# Shaping a nanobody against a YCII-related protein

The target is a YCII-related domain-containing protein from Actinomycetes: MKYLLLAYTSANTWTEEDVSAEEVQRICDFYAQFEKELTESGEWVGSEGLADPSHTRTVRKVGGAPVATDGPYVEAKETLVSFSIVDVASYDRAVEIAARVVDFTGETIEVRPVMQVDFGGDD

The starting binder is a nanobody: QVQLVESGGGLVQAGGSLRLSCAASGYTVDDYFVGWFRQAPGKEREGVAAMFRKSGRTLYADSVKGRFTISRDKGKNTVYLQMDSLKPEDTATYYCAANPSYRIYSGRFQWGQGTQVTVSS

The two are predicted to dock like this:
């Protein structure tokens, strides 16, 4: 079953000045190992990091018509910075994978099942 | 997706210089963390130089400080590594890497194919 992992961070917790050459190496090593393991187990679907939040536009219906405005829909202290999709045997396994990322990045991850529709295909 | 293409590698005598280029497509270089990494045979890949998208701040491995300079050309969407005073221990395959995420911890690195640098004594 596929699960969406949505990663959020506070804008106040990240600065470029806090990142050393050693940290860059650790980040690179973590993702290289993480993706290798999940790809070998068949659990990796994909992920993408997102651009600066200033590139966000919101499209919503206003007066019966779609209208685009700059910025995110919901004002919040935390910003969505990446998403991942994993294909795993259980919700608990998806949470385990998310926990590895949280432990490394300090980000908060929302784990949500991707809905599948099955109108009794094999009962 | 980002595509990265390295060029400028080759054979050079110790004390010589080379300039590596990394051409990027799909994104601008000032929107990414961009770095140069190298891997010698039988060794782990190591970071050499990096540039941050927001501030233009640069980082260097201690082994290359004062000899290597990372720079960018926004007009050509290209990042450079100027390598001066080359030593035999600089011999490696050099890779360009980018992280398109707003937060470097949040995204995966995308890698070029690598370019070989060989420094003879």
């Amino acid at each position: 079953m596929k699960y969406l992992l949505l990663a959020y961070t506070s804008a106040n917790t990240w600065t470029e000045e806090d990142v050393s050459a050693e940290e860059v190496q650790r980040i690179c090593d973590f993702y290289a190992q993480f993706e290798k393991e999940l790809t070998e187990s068949g659990e990796w679907v994909g992920s993408e990091g997102l651009a600066d939040p200033s590139h966000t536009r919101t499209v919503r219906k206003v007066g019966g018509a779609p209208v685009a405005t700059d910025g995110p829909y919901v004002e919040a202290k935390e910003t969505l910075v990446s998403f991942s999709i994993v294909d795993v045997a259980s919700y608990d396994r998806a949470v385990e994978i998310a926990a590895r990322v949280v432990d490394f990045t300090g980000e908060t991850i929302e784990v949500r099942p991707v809905m599948q529709v099955d109108f009794g295909g094999d009962d | 997706q980002v595509q990265l293409v390295e060029s400028g590698g080759g054979l050079v005598q110790a004390g010589g210089s080379l300039r590596l280029s990394c051409a990027a497509s799909g994104y601008t270089v000032d929107d990414y963390f961009v770095g140069w990494f190298r891997q010698a045979p039988g060794k782990e890949r190591e970071g050499v130089a990096a540039m941050f998208r927001k501030s233009g701040r640069t980082l260097y491995a201690d082994s290359v400080k004062g000899r290597f300079t990372i720079s960018r050309d926004k007009g050509k969407n290209t990042v450079y590594l100027q390598m001066d005073s080359l030593k035999p221990e600089d011999t490696a395959t050099y890779y360009c890497a980018a992280n398109p995420s707003y937060r470097i911890y949040s995204g995966r690195f995308q890698w070029g194919q690598g370019t070989q640098v060989t420094v003879s004594s």

The site includes a helical face around target Val24, Ile27 and Cys28, the nearby Trp14 and Glu16, and strands carrying Ser47 to Leu50, Val81 and Ser82. The nanobody's CDR2 loop meets target Glu16, while CDR3 reaches across helix and strands. Numbering is sequential along each chain, with no antibody scheme.

All structures and binding effects here come from evaluating computer-built interfaces, not from measurement. Each step modifies the template, meaning the best design so far.

## CDR3 and CDR2 across the site

Step 1 is Arg103Leu/Arg108Phe, in CDR3. Arg103 lies against target Thr9 and Trp14, hydrogen-bonds to the Thr105 backbone and forms a salt bridge with Glu107, while Arg108 pairs with target Glu35. Predicted binding is stronger, and this becomes the template. Leu103 rests on target Gly49 and Val81, and Phe108 covers target Ser47, Glu48, Gly49 and Ser82. Glycine leaves a strand's surface open, so hydrophobic cover may be worth more here than the salt bridges.

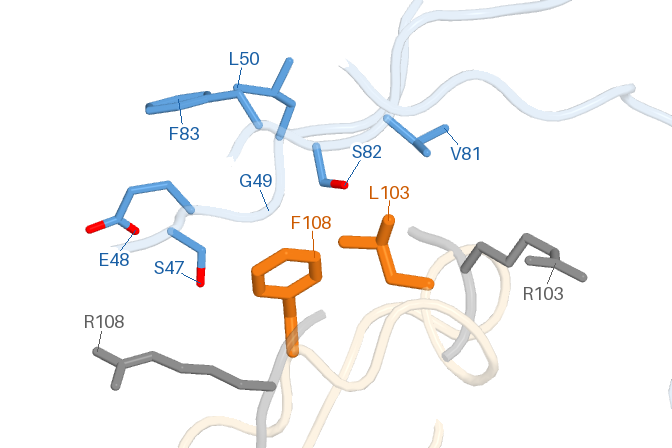
Arg103Leu/Arg108Phe near target Ser47, Gly49 and Val81, with old side chains gray, new ones orange and target residues blue. Throughout, dashed lines are the polar contacts of just the one model drawn; some don't hold up in repeat predictions, and the text doesn't count them.

Step 2 makes Phe52Leu/Tyr105Thr. In CDR2, Phe52 touches target Trp14, Glu16 and Val19. In CDR3, Tyr105 meets target Trp14 and Ile27 and hydrogen-bonds to Glu23 and the Tyr31 backbone. Predicted binding is far weaker, and the nanobody cannot be placed reliably. Removing both rings probably costs too much packing.

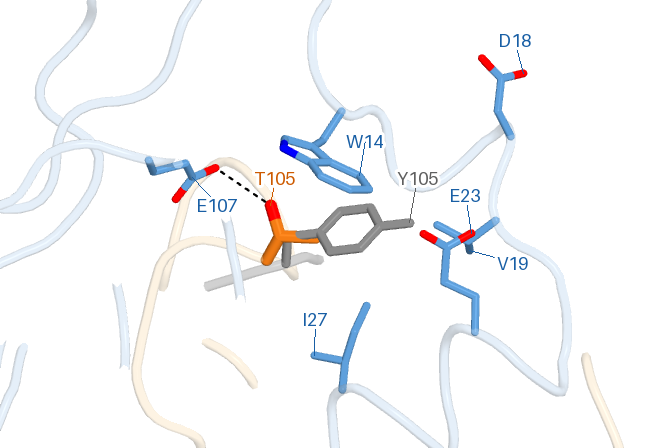
Tyr105Thr beside target Trp14, Glu23 and Ile27.

Step 3, Ser106Asp/Phe108Leu, replaces a CDR3 serine that hydrogen-bonds to target Glu107, along with the ring covering the strands. The pair is expected to reduce affinity sharply. No trustworthy binding arrangement emerges, but aspartate could repel that glutamate, and leucine lacks the ring's flat face.

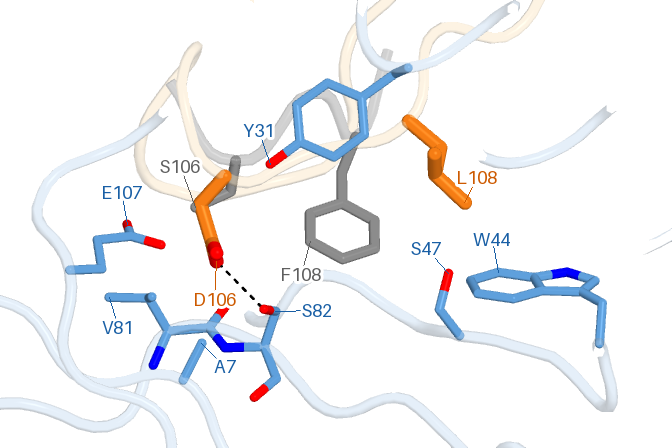
Ser106Asp/Phe108Leu with target Tyr31, Ser47, Ser82 and Glu107.

Step 4 tries Ser101Lys/Leu103Ile in CDR3, where Ser101 grazes target Trp14 and Leu103 sits on target Gly49 and Val81. Predicted affinity falls steeply, leaving the complex's geometry uncertain. A long, charged lysine may not fit, or isoleucine's branch near the backbone may disturb packing.

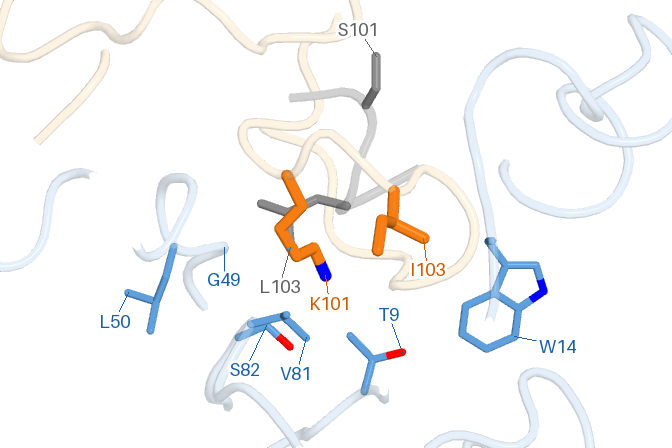
Ser101Lys/Leu103Ile near target Trp14, Gly49 and Val81.

Step 5 is Ser55Gly/Phe108Leu. CDR2's Ser55 hydrogen-bonds to target Glu16, and Phe108 lies over the target strands. Modelled binding is much weaker. Gly55 holds no lasting contact, and Leu108 moves toward target Tyr31, Glu35 and Trp44, keeping Ser47 but leaving Gly49. Both the lost bond and the uncovered strand may contribute.

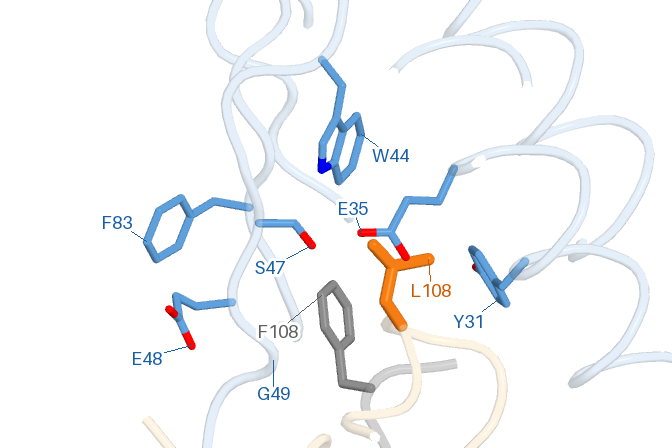
Phe108Leu among target Tyr31, Glu35, Trp44 and Ser47.

## Around target Trp14, Glu16 and Val24

Step 6 makes Phe33Leu/Ile104Thr. CDR1's Phe33 leans on target Val24, and CDR3's Ile104 on target Trp14. Predicted binding is weaker. The nanobody shifts, with Leu33 only brushing Val24 and Thr104 still against Trp14. A smaller, polar threonine is plausibly a poorer partner for that indole ring.

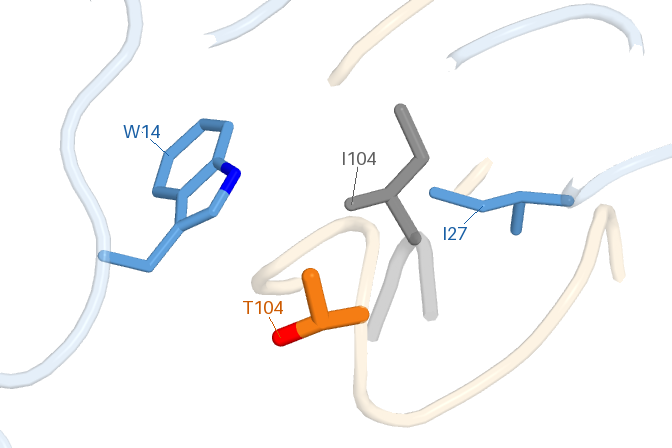
Ile104Thr beside target Trp14 and Ile27, with the old binder overlaid on the new pose.

Step 7, Ser101Val/Ile104Leu, alters two neighbours of target Trp14: Ser101 just reaches it, and Ile104 presses against it. The changes are expected to enhance affinity, and both are kept. Val101 now sits against Trp14, and Leu104 spans target Trp14 and Val19. Fuller nonpolar cover of the tryptophan is the likely benefit.

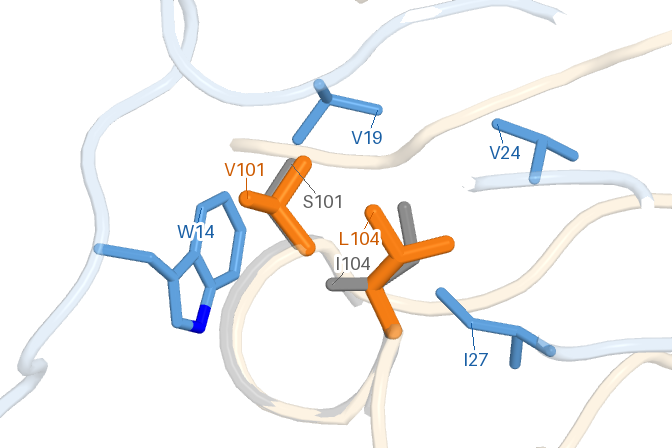
Ser101Val/Ile104Leu with target Trp14, Val19 and Ile27.

Step 8 tries Phe52Tyr/Phe109Leu. Phe52 contacts target Glu16 and Val19, while CDR3's Phe109 covers target Cys28. Computed binding is far weaker, with no dependable placement of the nanobody. The added hydroxyl may be hard to accommodate, or the target helix may need the ring at binder position 109.

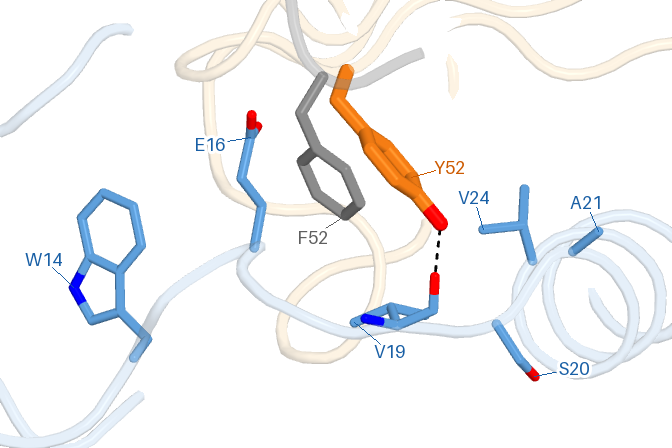
Phe52Tyr near target Trp14, Glu16 and Val19.

Step 9 is Phe33Ile/Ser55Asp, at the residues that touch target Val24 and hydrogen-bond to target Glu16, respectively. A large loss of affinity is predicted. Ile33 merely skims target Val19, and Asp55 puts a negative charge close to Glu16. Repulsion probably compounds the looser packing.

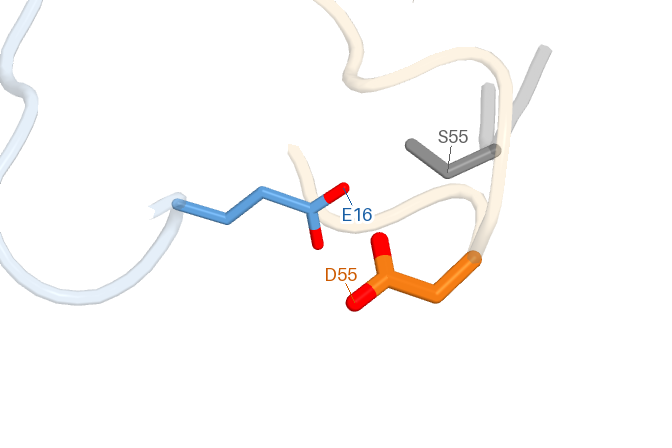
Ser55Asp beside target Glu16.

## The target strands and the CDR2 edge

Step 10 makes Leu59Phe/Phe108Trp. CDR2's Leu59 lies along target Val19, Ser20 and Ala21, and Phe108 covers the strands. Predicted binding weakens greatly. Phe59 loses Val19, and Trp108 keeps target Glu48 and Gly49 but loses Ser47 and Ser82. The extra bulk seems to fit these surfaces less well.

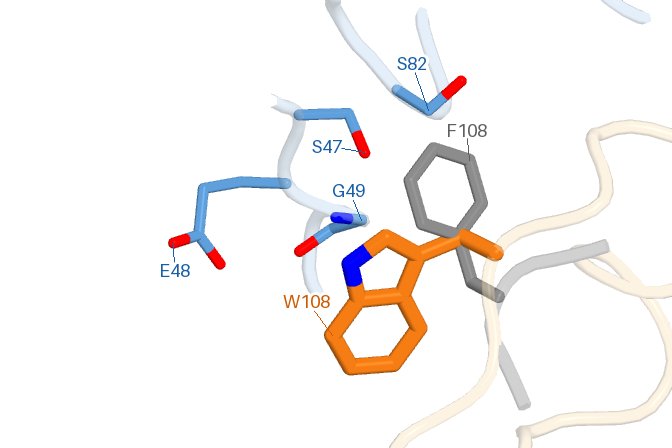
Phe108Trp with target Ser47, Glu48, Gly49 and Ser82.

Step 11 tries Ser55Gly/Tyr102Arg. Ser55 bonds to target Glu16, while CDR3's Tyr102 lines target Leu50 to Asp52 and hydrogen-bonds to the backbone there. This is expected to reduce affinity severely. The modelled arrangement is too uncertain to read, though losing the serine's bond and trading a ring for a flexible cation could both hurt.

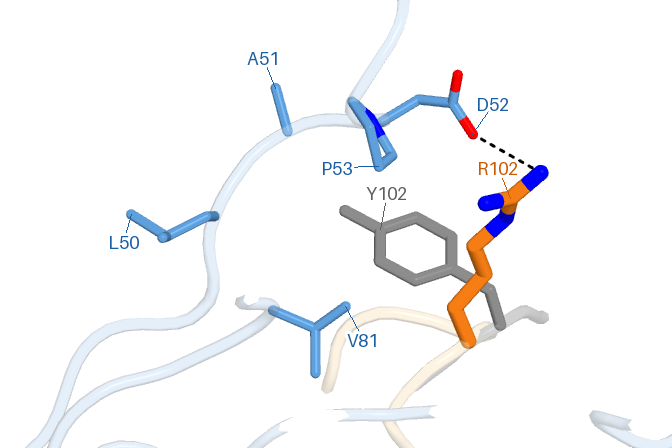
Tyr102Arg near target Leu50, Ala51 and Asp52.

Step 12, Asn99Thr/Tyr102His, changes that same tyrosine and a CDR3 asparagine with no persistent target contact. Predicted binding is stronger, so both enter the template. His102 keeps the bond to the target Leu50 backbone and touches Ala51, Asp52 and Val81. The compact ring may fit the strand's end better. Thr99 also lacks a stable contact, so any effect it has is probably indirect.

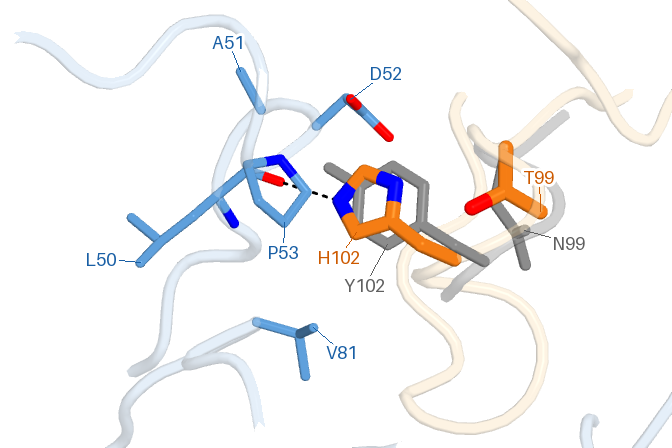
Asn99Thr/Tyr102His with target Leu50, Asp52 and Val81.

## Between the target helix and strands

Step 13 is His102Asn/Tyr105His. His102 sits by target Leu50 and Val81, and Tyr105 by target Trp14, Glu23 and Ile27. Modelled affinity drops. Asn102 retains the Leu50 bond but loses target Ala51 and Val81, while His105 hydrogen-bonds to Trp14 and gives up Glu23. The smaller side chains may lack the necessary surface and reach.

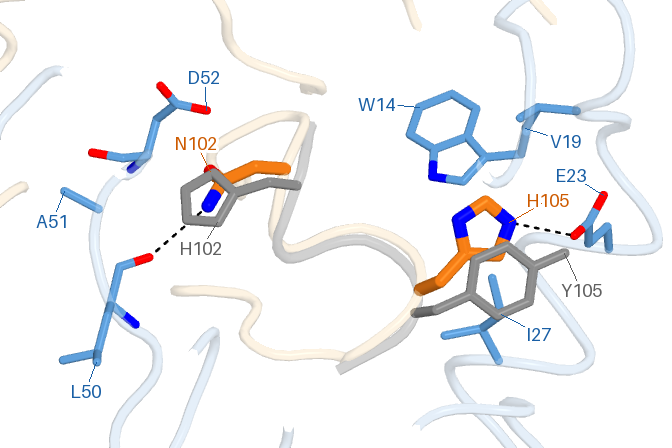
His102Asn/Tyr105His near target Trp14, Glu23, Leu50 and Asp52.

Step 14 makes Phe52Met/Tyr105Leu, exchanging the ring on target Glu16 and Val19 and the ring bonded to target Glu23. Predicted binding is much weaker. Met52 keeps only Glu16. Leu105 touches target Thr13, Trp14, Thr105 and Glu107 but leaves Glu23 and Ile27, suggesting that hydrophobicity alone cannot replace this aromatic pair.

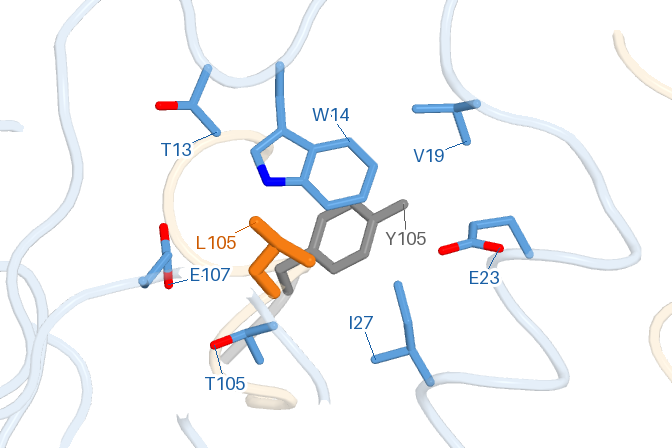
Tyr105Leu among target Trp14, Glu23, Ile27 and Glu107.

Step 15, His102Tyr/Leu103Arg, restores two starting residues where the template touches target Gly49 to Asp52 and Val81. The pair is expected to reduce affinity. Tyr102 makes only glancing contacts. Arg103 lies on target Gly49 and Val81 and bonds to the Leu50 backbone without regaining its salt bridge, so its charge may be poorly compensated.

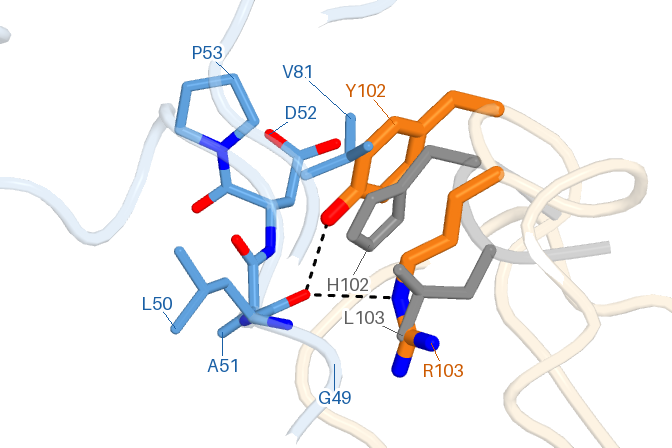
His102Tyr/Leu103Arg with target Gly49, Leu50, Asp52 and Val81.

Step 16 tries Phe33Leu/Leu59Ser. Phe33 rests on target Val24, and Leu59 on target Val19 and Ser20. Predicted binding strengthens, and both changes are kept. Leu33 holds Val24, while Ser59 touches Ser20 and hydrogen-bonds to the target Ala21 backbone. That bond may explain the gain, since Phe33Leu also appears in a losing pair, but neither change is tested alone.

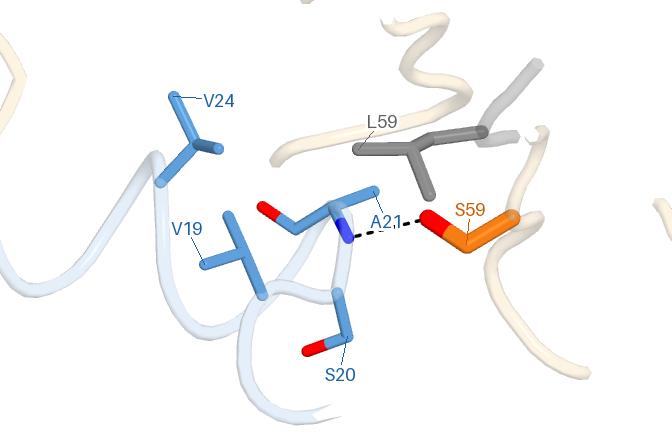
Leu59Ser beside target Val19, Ser20 and Ala21.

## The whole interface

The best design comes from step 16 and carries Phe33Leu/Leu59Ser/Asn99Thr/Ser101Val/Tyr102His/Arg103Leu/Ile104Leu/Arg108Phe. Its predicted binding is far stronger than the starting nanobody's, and its interface is modelled with confidence.

Its sequence is: QVQLVESGGGLVQAGGSLRLSCAASGYTVDDYLVGWFRQAPGKEREGVAAMFRKSGRTSYADSVKGRFTISRDKGKNTVYLQMDSLKPEDTATYYCAATPVHLLYSGFFQWGQGTQVTVSS

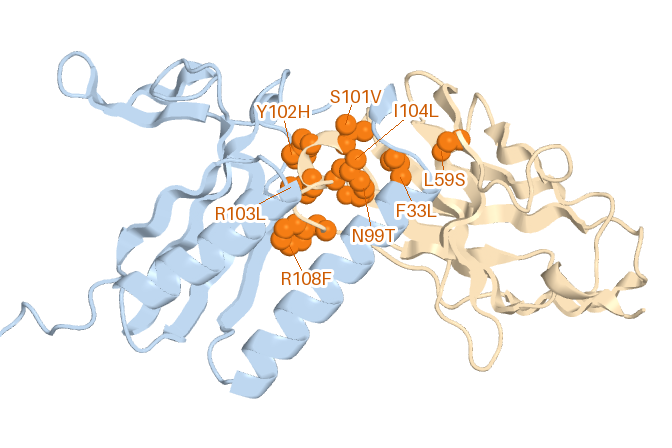
The whole complex, with the target pale blue, the binder pale orange and side chains that differ from the start as orange spheres.

Because every step pairs two changes, preferences at single positions are inferences. The predictions favor a largely hydrophobic CDR3: Val101 and Leu104 against target Trp14, and Leu103 and Phe108 over the strands around target Gly49. They also favor keeping the binder's aromatic Phe52, Tyr105 and Phe109 along the target stretch from Trp14 to Cys28, while leucine suffices at binder position 33.

The favored polar residues are compact and have a specific partner: Ser55 with target Glu16, Ser59 with the target Ala21 backbone, His102 with the target Leu50 backbone, and Ser106 with target Ser82. The predictions argue against acids at binder positions 55 and 106, near target glutamates, against long positive side chains at 101 to 103, and against either shrinking or enlarging the phenylalanine at 108.